The target is an archaeal NFYB/HAP3 family transcription factor subunit.

Target sequence: MAEIPIAAADRIIRNVTGLRVGVDAAAALVEVLEKKGSQLSIEAGKLSKHARRKTVKADDIKLAAERLGM

Starting minibinder: SSDEEELEKNLRKAKKELKAMGKDSFPSFQDIMNEAAGGDDDDPEDEEEAMEAFIEVFAKIAVEELKEIAKAAKKS

Here is the predicted structure of the unmutated complex.
């Protein structure tokens, strides 16, 4: 609920790479996505607030990702 | 280039899986929308565009992390 499911991460790894991986690799992908997602959400929120908006727009997310090197 | 074609293929696969999960499976996207909530700009079209941008960023992150996972596995 508050986290990306490990099963979903497992499907991403298998469908993208063709590799069958253990729970450790799926959990590692979850950790990276959640950590970078948290950084992205903070930055995108700042961009929205600087624009005096209450909604994060697609451009905010794209610019936030660019500023964070994502 | 063949590298660009492979990246696009991998991005497309990752985007498909991320979209299938739905927005409720992304706590960071929920955090983004919650930080913005409470205004008069709760527009579903803007949310849909934001979700697509979010998926694009997440797909890129996932593909890059998978490269690192695959490199580590081969180095053993």
């Amino acid at each position: 609920m508050a986290e990306i499911p490990i099963a979903a991460a497992d499907r991403i790894i298998r469908n993208v790479t063709g590799l069958r991986v253990g729970v450790d690799a799926a959990a590692a992908l979850v950790e990276v996505l959640e950590k970078k997602g948290s950084q992205l959400s903070i930055e995108a929120g700042k961009l929205s607030k600087h624009a005096r908006r209450k909604t994060v727009k697609a451009d905010d997310i794209k610019l936030a990702a660019e500023r964070l090197g994502m | 280039s063949s590298d660009e074609e492979e990246l696009e293929k991998n991005l497309r696969k990752a985007k498909k899986e991320l979209k299938a999960m739905g927005k409720d499976s992304f706590p960071s996207f929920q955090d983004i929308m919650n930080e913005a909530a409470g205004g008069d700009d709760d527009d579903p079209e803007d949310e849909e565009e934001a979700m697509e941008a979010f998926i694009e960023v997440f797909a890129k992150i996932a593909v890059e992390e998978l490269k690192e996972i695959a490199k580590a596995a081969k180095k053993s």

All structures and effects on binding described here are computed predictions, not measurements.

## Mutant 1: K13->R/L66->V

Binder K13 rests on target V16, and binder L66 on target I13, V16 and T17. Do two conservative replacements matter?

Result: They are predicted to be neutral, so the start remains the working design. R13 hydrogen-bonds to the backbone of target N15. V66 keeps leucine's partners, suggesting that a smaller hydrophobic residue suffices.

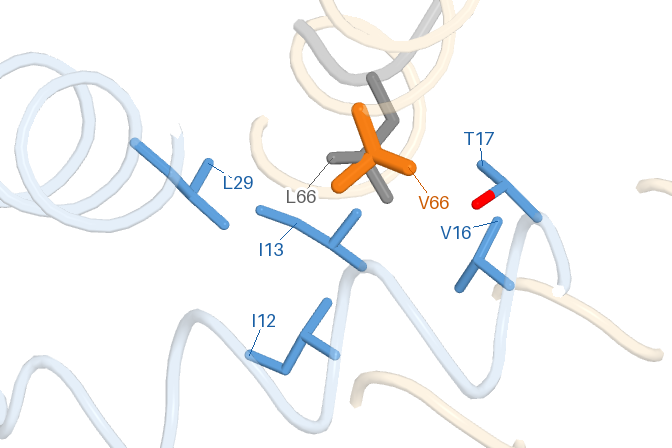
L66->V near target I13, V16 and T17, with the old side chain gray, the new one orange and target residues blue. Dashes in these pictures mark polar contacts in a single prediction; the description keeps to bonds found in a majority of the models.

## Mutant 2: S25->A/A50->I/F54->P

Binder S25 grazes the target's N-terminus, A50 skims target V56, and F54 lies against target L40. What happens when all three change?

Result: Predicted affinity is far lower, and the mutant is dropped. A25 stays peripheral, while I50 meets target V56 and P54 target I61. Proline is the likeliest culprit, since it removes an aromatic ring and can distort the binder's second helix.

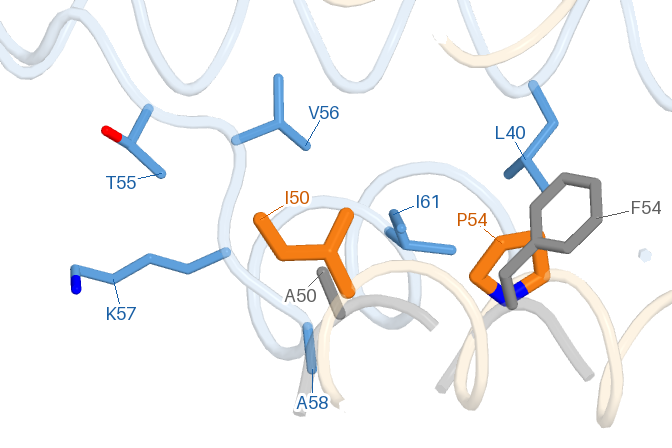
A50->I/F54->P beside target L40, V56 and I61.

## Mutant 3: A53->V/E65->N

Binder A53 sits against target A58, I61 and K62, and E65 against target L29 and V32. What if the first grows and the second shrinks?

Result: Both are predicted to be tolerated, without displacing the working design. V53 keeps the same neighbours. N65 only brushes target V32, but binder I69 reaches target L29, perhaps compensating.

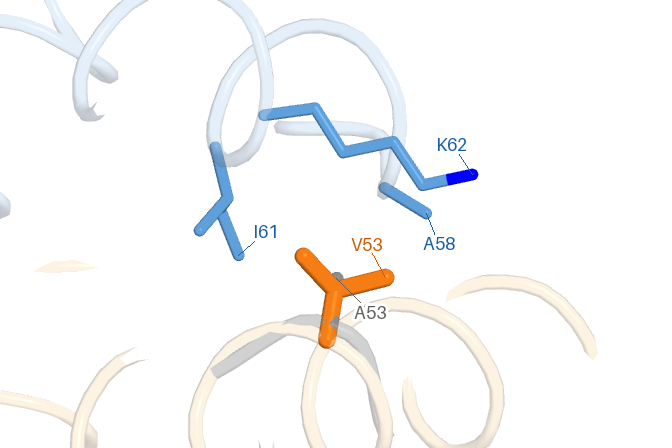
A53->V beside target A58, I61 and K62.

## Mutant 4: A50->L/F54->Y

Binder A50 hardly reaches target V56 and I61, while F54 contacts target L40. Does added bulk help?

Result: Predicted affinity is about the same, and neither replacement is kept. L50 settles against both its neighbours, to no evident benefit. Y54 still meets target L40, so either aromatic ring appears to serve.

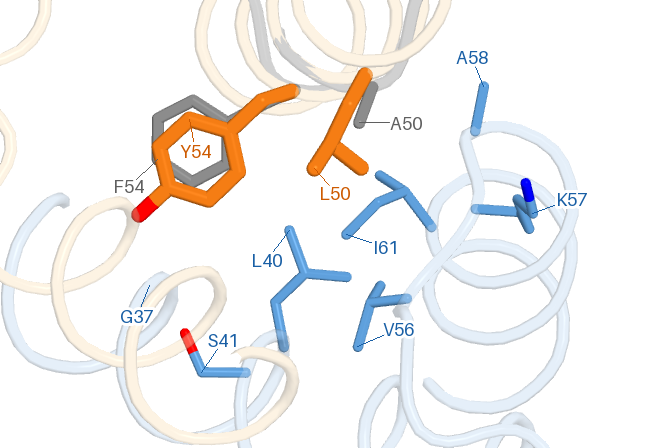
A50->L/F54->Y with target L40, V56 and I61.

## Mutant 5: I32->S/I61->L/A62->W

Binder I32 touches target S41 and V56, binder I61 touches target L33, K36 and M70, and A62 grazes target I12, L29 and L33. How does this redistribution of bulk fare?

Result: It is predicted to be neutral and is not adopted. W62 nestles among target A9, I12, L29, V30 and L33. S32 hydrogen-bonds to the backbone of target S41 but loses V56, and L61 loses target L33, so gains and losses may cancel.

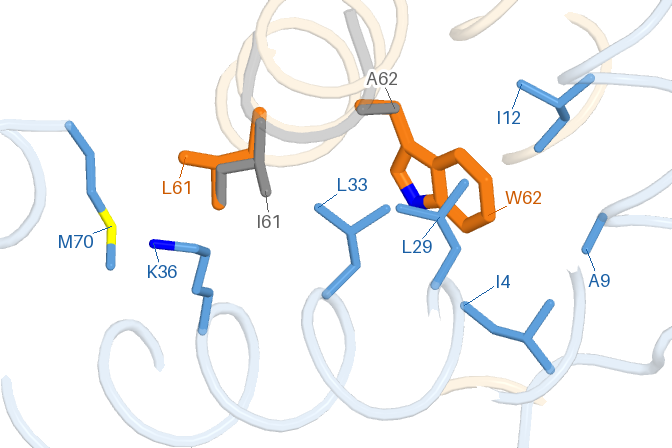
I61->L/A62->W among target I12, L29, L33 and M70.

## Mutant 6: L18->Q/D41->S/I69->H

Binder L18 leans on target I12, loop residue D41 touches target K54 and hydrogen-bonds to T55, and I69 skims target A25. What do these polar replacements do?

Result: The modelled interaction gets weaker, and the mutant is discarded. The binder shifts: Q18 has no stable partner, S41 retains a hydrogen bond to target T55, and H69 meets target A25. Losing hydrophobic side chains at 18 and 69 may be responsible.

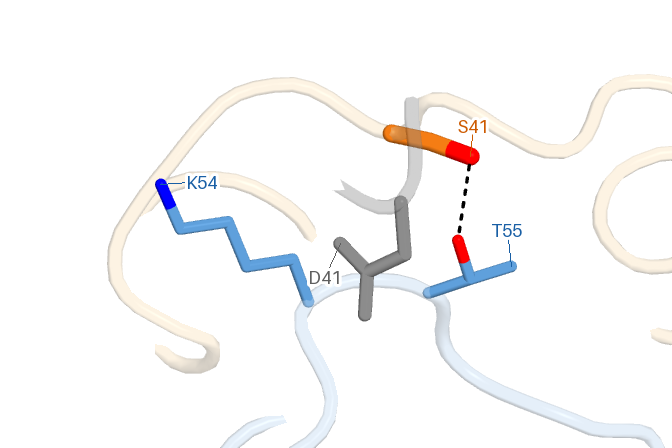
D41->S near target K54 and T55, with the old binder overlaid on the new pose.

## Mutant 7: S28->D/K67->R

Binder S28 lies over target G37, whereas K67 makes no lasting target contact. Does a new negative charge change anything?

Result: The modelled interaction is essentially unchanged, and the working design stands. R67 remains uninvolved. D28 hydrogen-bonds to target S38, which may merely replace a bond to water.

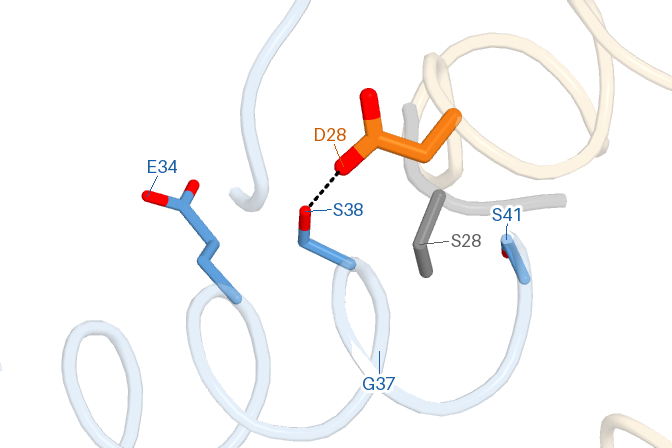
S28->D beside target G37 and S38.

## Mutant 8: A14->D/F54->T

Binder A14 brushes target V16, and F54 rests on target L40. Can these positions turn polar?

Result: The pair is predicted to be severely damaging and is rejected. The binder cannot be placed reliably, so no new contacts explain the loss. Both a charge beside valine and the missing aromatic ring are plausible causes.

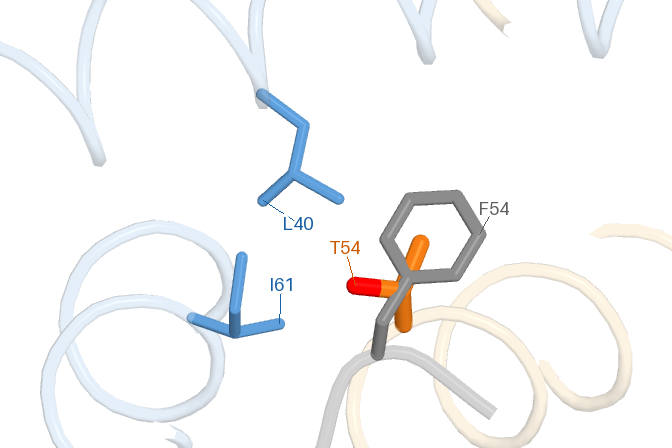
F54->T with target L40 and I61.

## Mutant 9: M21->K/D41->Q/F58->M

Binder M21 contacts target I4 and A8, D41 holds target K54 and T55, and F58 covers target L33 and G37. What follows from replacing all three?

Result: They are predicted to be tolerated, but are not carried forward. M58 preserves phenylalanine's contacts, Q41 nearly lets go of target T55, and K21 approaches the like-charged target R11. New packing elsewhere, including binder L11 on target V16, may offset these costs.

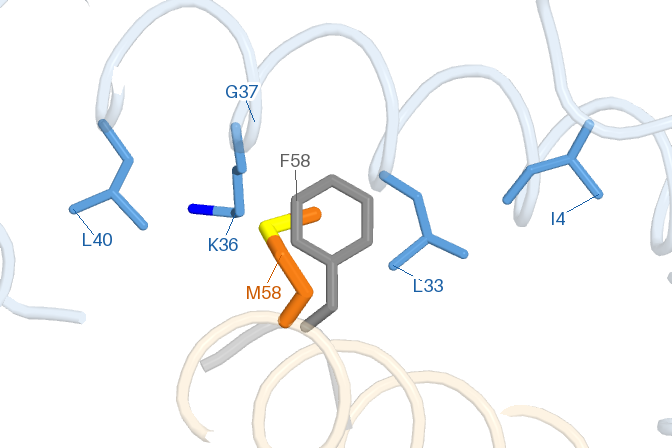
F58->M near target L33 and G37.

## Mutant 10: Q30->M/M33->A

Binder Q30 has no consistent target partner, and M33 only grazes target V56. What does moving the methionine along the first helix do?

Result: This mutant is expected to be a stronger binder and becomes the working design. M30 just brushes target V56, but A33 fits against target S41 and V56, and binder F29 gains target E34, G37 and S38. The small alanine may let the helix sit closer, although neither replacement is tested alone.

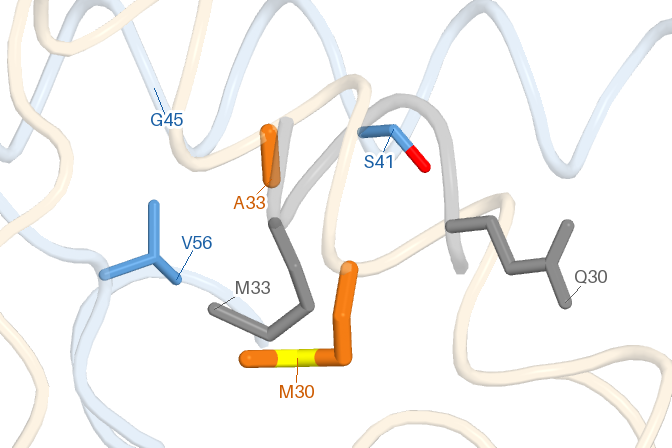
Q30->M/M33->A near target S41, G45 and V56, with the old binder overlaid on the new pose.

## Mutant 11: A37->G/E65->D

Binder A37 now contacts target G45, K54 and T55, while E65 lies along target L29 and V32. What if each loses a carbon?

Result: Predicted affinity is lower, so both revert. G37 makes only glancing contacts, and D65 loses target L29. Since asparagine at 65 gave up that contact without an overall penalty, glycine's lost packing and poor helix propensity look more suspect, though aspartate may contribute.

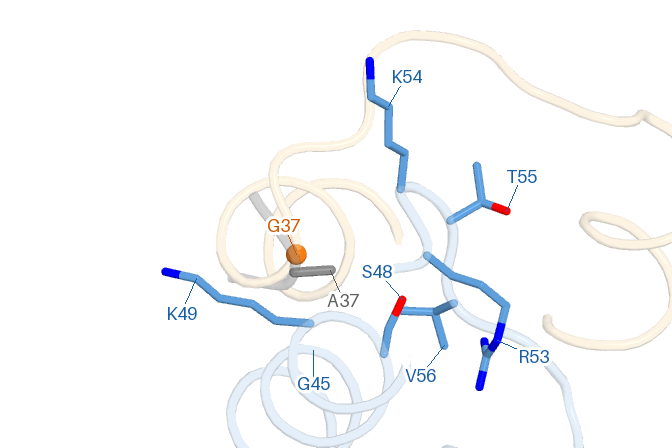
A37->G near target G45, K54 and T55.

## Mutant 12: S25->T/A37->M/L66->R

Binder S25 skims target I4, A37 meets target G45, K54 and T55, and L66 covers target I13, V16 and T17. How do larger side chains fare?

Result: The combination is predicted to be deleterious and is set aside. T25 engages target I4 and M37 adds target S48, K49 and V56, but R66 loses target I13. Placing a charge on that hydrophobic patch probably outweighs the extra packing.

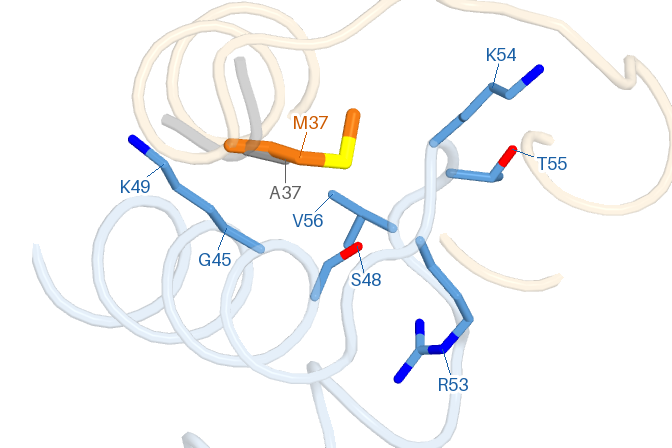
A37->M among target G45, S48, K49 and V56.

## Mutant 13: A37->R/D46->L

Binder A37 faces target G45, K54 and T55, and D46 lightly touches target K57. What comes of adding a positive charge and removing a negative one?

Result: Predicted affinity holds steady, and the working design stays. R37 hydrogen-bonds to the backbone of target R53, while L46 finds no partner. Binder E47 gains a salt bridge to target K57, but binder N34 loses target T55 and V56, perhaps an even trade.

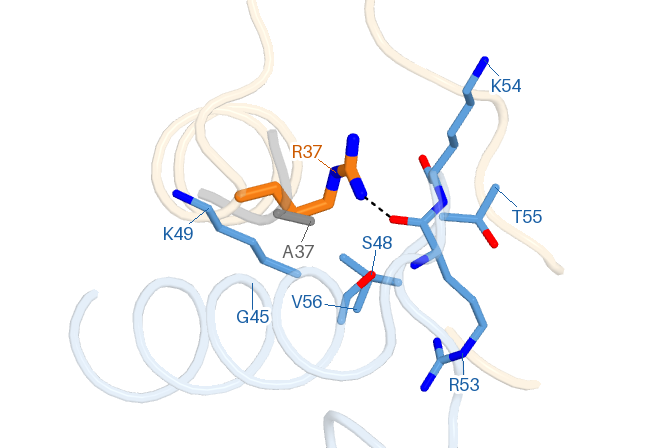
A37->R with target G45, S48, R53 and K54.

## Mutant 14: N34->S/D41->I

Binder N34 touches target T55 and hydrogen-bonds to the backbone of V56, while D41 now only grazes target T55. Are these polar side chains needed?

Result: Replacing them is predicted to be neutral, and the mutant is not kept. S34 and I41 make only faint contact with this target loop, suggesting that the original side chains contribute little.

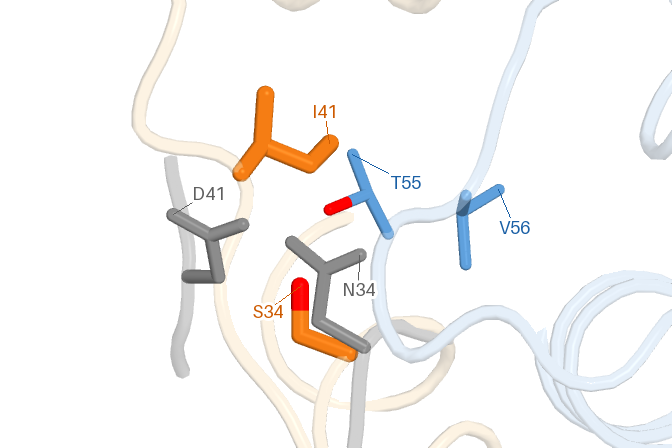
N34->S/D41->I beside target T55 and V56.

## Mutant 15: F29->Y/D46->E/A62->G

Binder F29 lies across target E34, G37 and S38, with a backbone hydrogen bond to S41. D46 brushes target K57, and A62 target I12, L29 and L33. What do these replacements add up to?

Result: The modelled interaction gets much stronger, making this the working design. Y29 keeps target G37, S38 and S41, the longer E46 settles against target T55 and K57, and G62 remains in light contact. Binder N10, L11 and I32 gain contacts with target N15, V16 and I42, respectively. The helices may seat better overall, but no single replacement can be credited, and the contacts do not fully explain so large a gain.

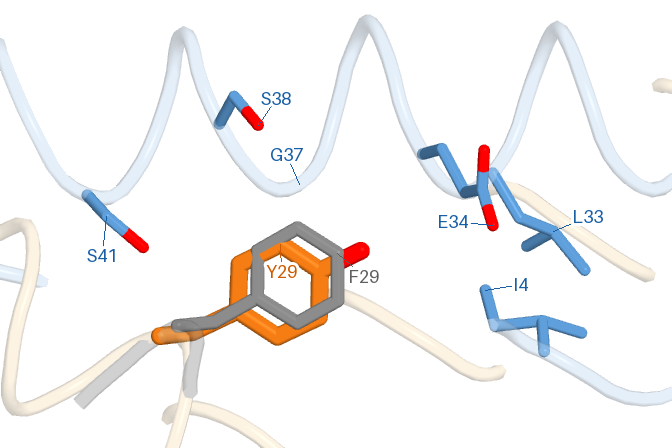
F29->Y near target G37, S38 and S41.

## Mutant 16: A37->R/S76->Q

Binder A37 now rests on target G45 alone, and terminal S76 has no stable target contact. How does arginine behave in this setting?

Result: The mutant is predicted to be tolerated, but is not adopted. Q76 stays uninvolved, while R37 spreads over target S48, K49, K54 and T55 and hydrogen-bonds to the backbones of R53 and K54. Immobilizing a flexible side chain may cost as much as these contacts return.

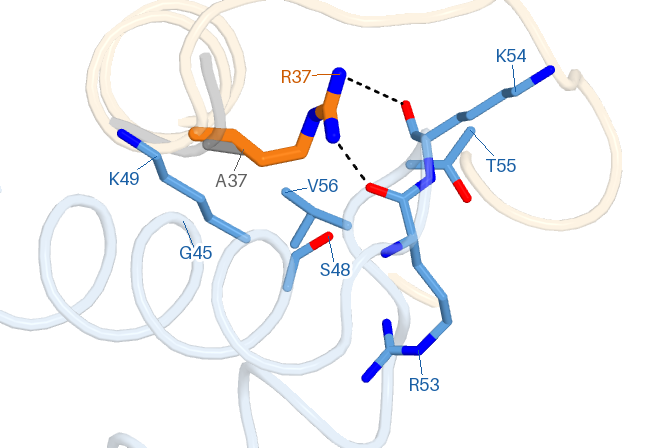
A37->R among target G45, K49, R53 and K54.

## Mutant 17: A37->T/I69->E

Binder A37 touches target G45, and I69 now leans on target I13. What if both become more polar?

Result: This is expected to be a much weaker binder and is dropped. T37 adds a hydrogen bond to the backbone of target K54, but E69 abandons target I13. Since position 37 accepts arginine, losing the hydrophobic contact at 69 seems the likelier cause, though branched threonine may also strain the helix.

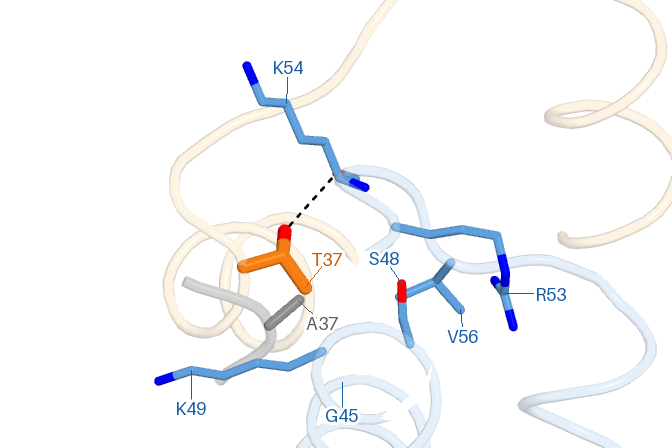
A37->T beside target G45 and K54.

## What does this target want?

The best design is mutant 15, which carries F29->Y/Q30->M/M33->A/D46->E/A62->G and has far higher predicted affinity than the start.

Final sequence: SSDEEELEKNLRKAKKELKAMGKDSFPSYMDIANEAAGGDDDDPEEEEEAMEAFIEVFAKIGVEELKEIAKAAKKS

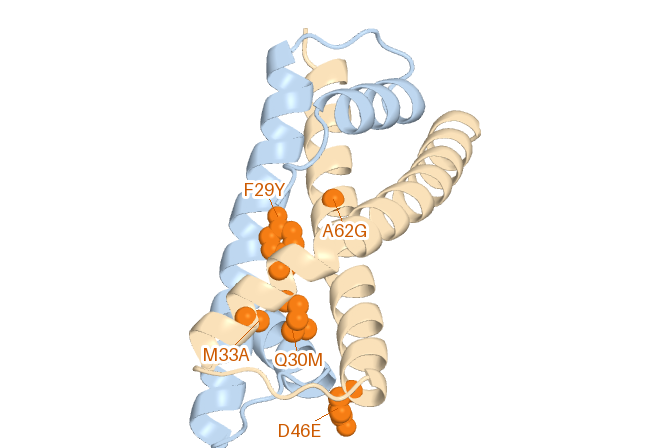
The final complex, with the target pale blue, the binder pale orange and side chains that differ from the start as orange spheres.

The predictions favor a largely hydrophobic face spanning both binder helices. Binder L11, L18, L66 and I69 cover the target patch of I12, I13 and V16, while binder F54, V57, F58 and I61 cover the surface around target L33 and L40. Position 54 appears to prefer an aromatic ring, whereas 58 accepts methionine and 66 valine.

Along the target helix from G37 to G45, the favored combination is tyrosine at binder 29 with small alanines at 33 and 37. It comes with glutamate at 46, reaching target T55 and K57, and glycine at 62. The replacements arrived in groups, so their individual value remains inferred.

The predictions argue against proline or threonine at binder 54, glycine at 37, and polar or charged residues at 18, 66 and 69, again judging from combined replacements. Extra contacts alone are no guide: mutants with tryptophan at 62 or arginine at 37 touch more of the target there without raising predicted affinity.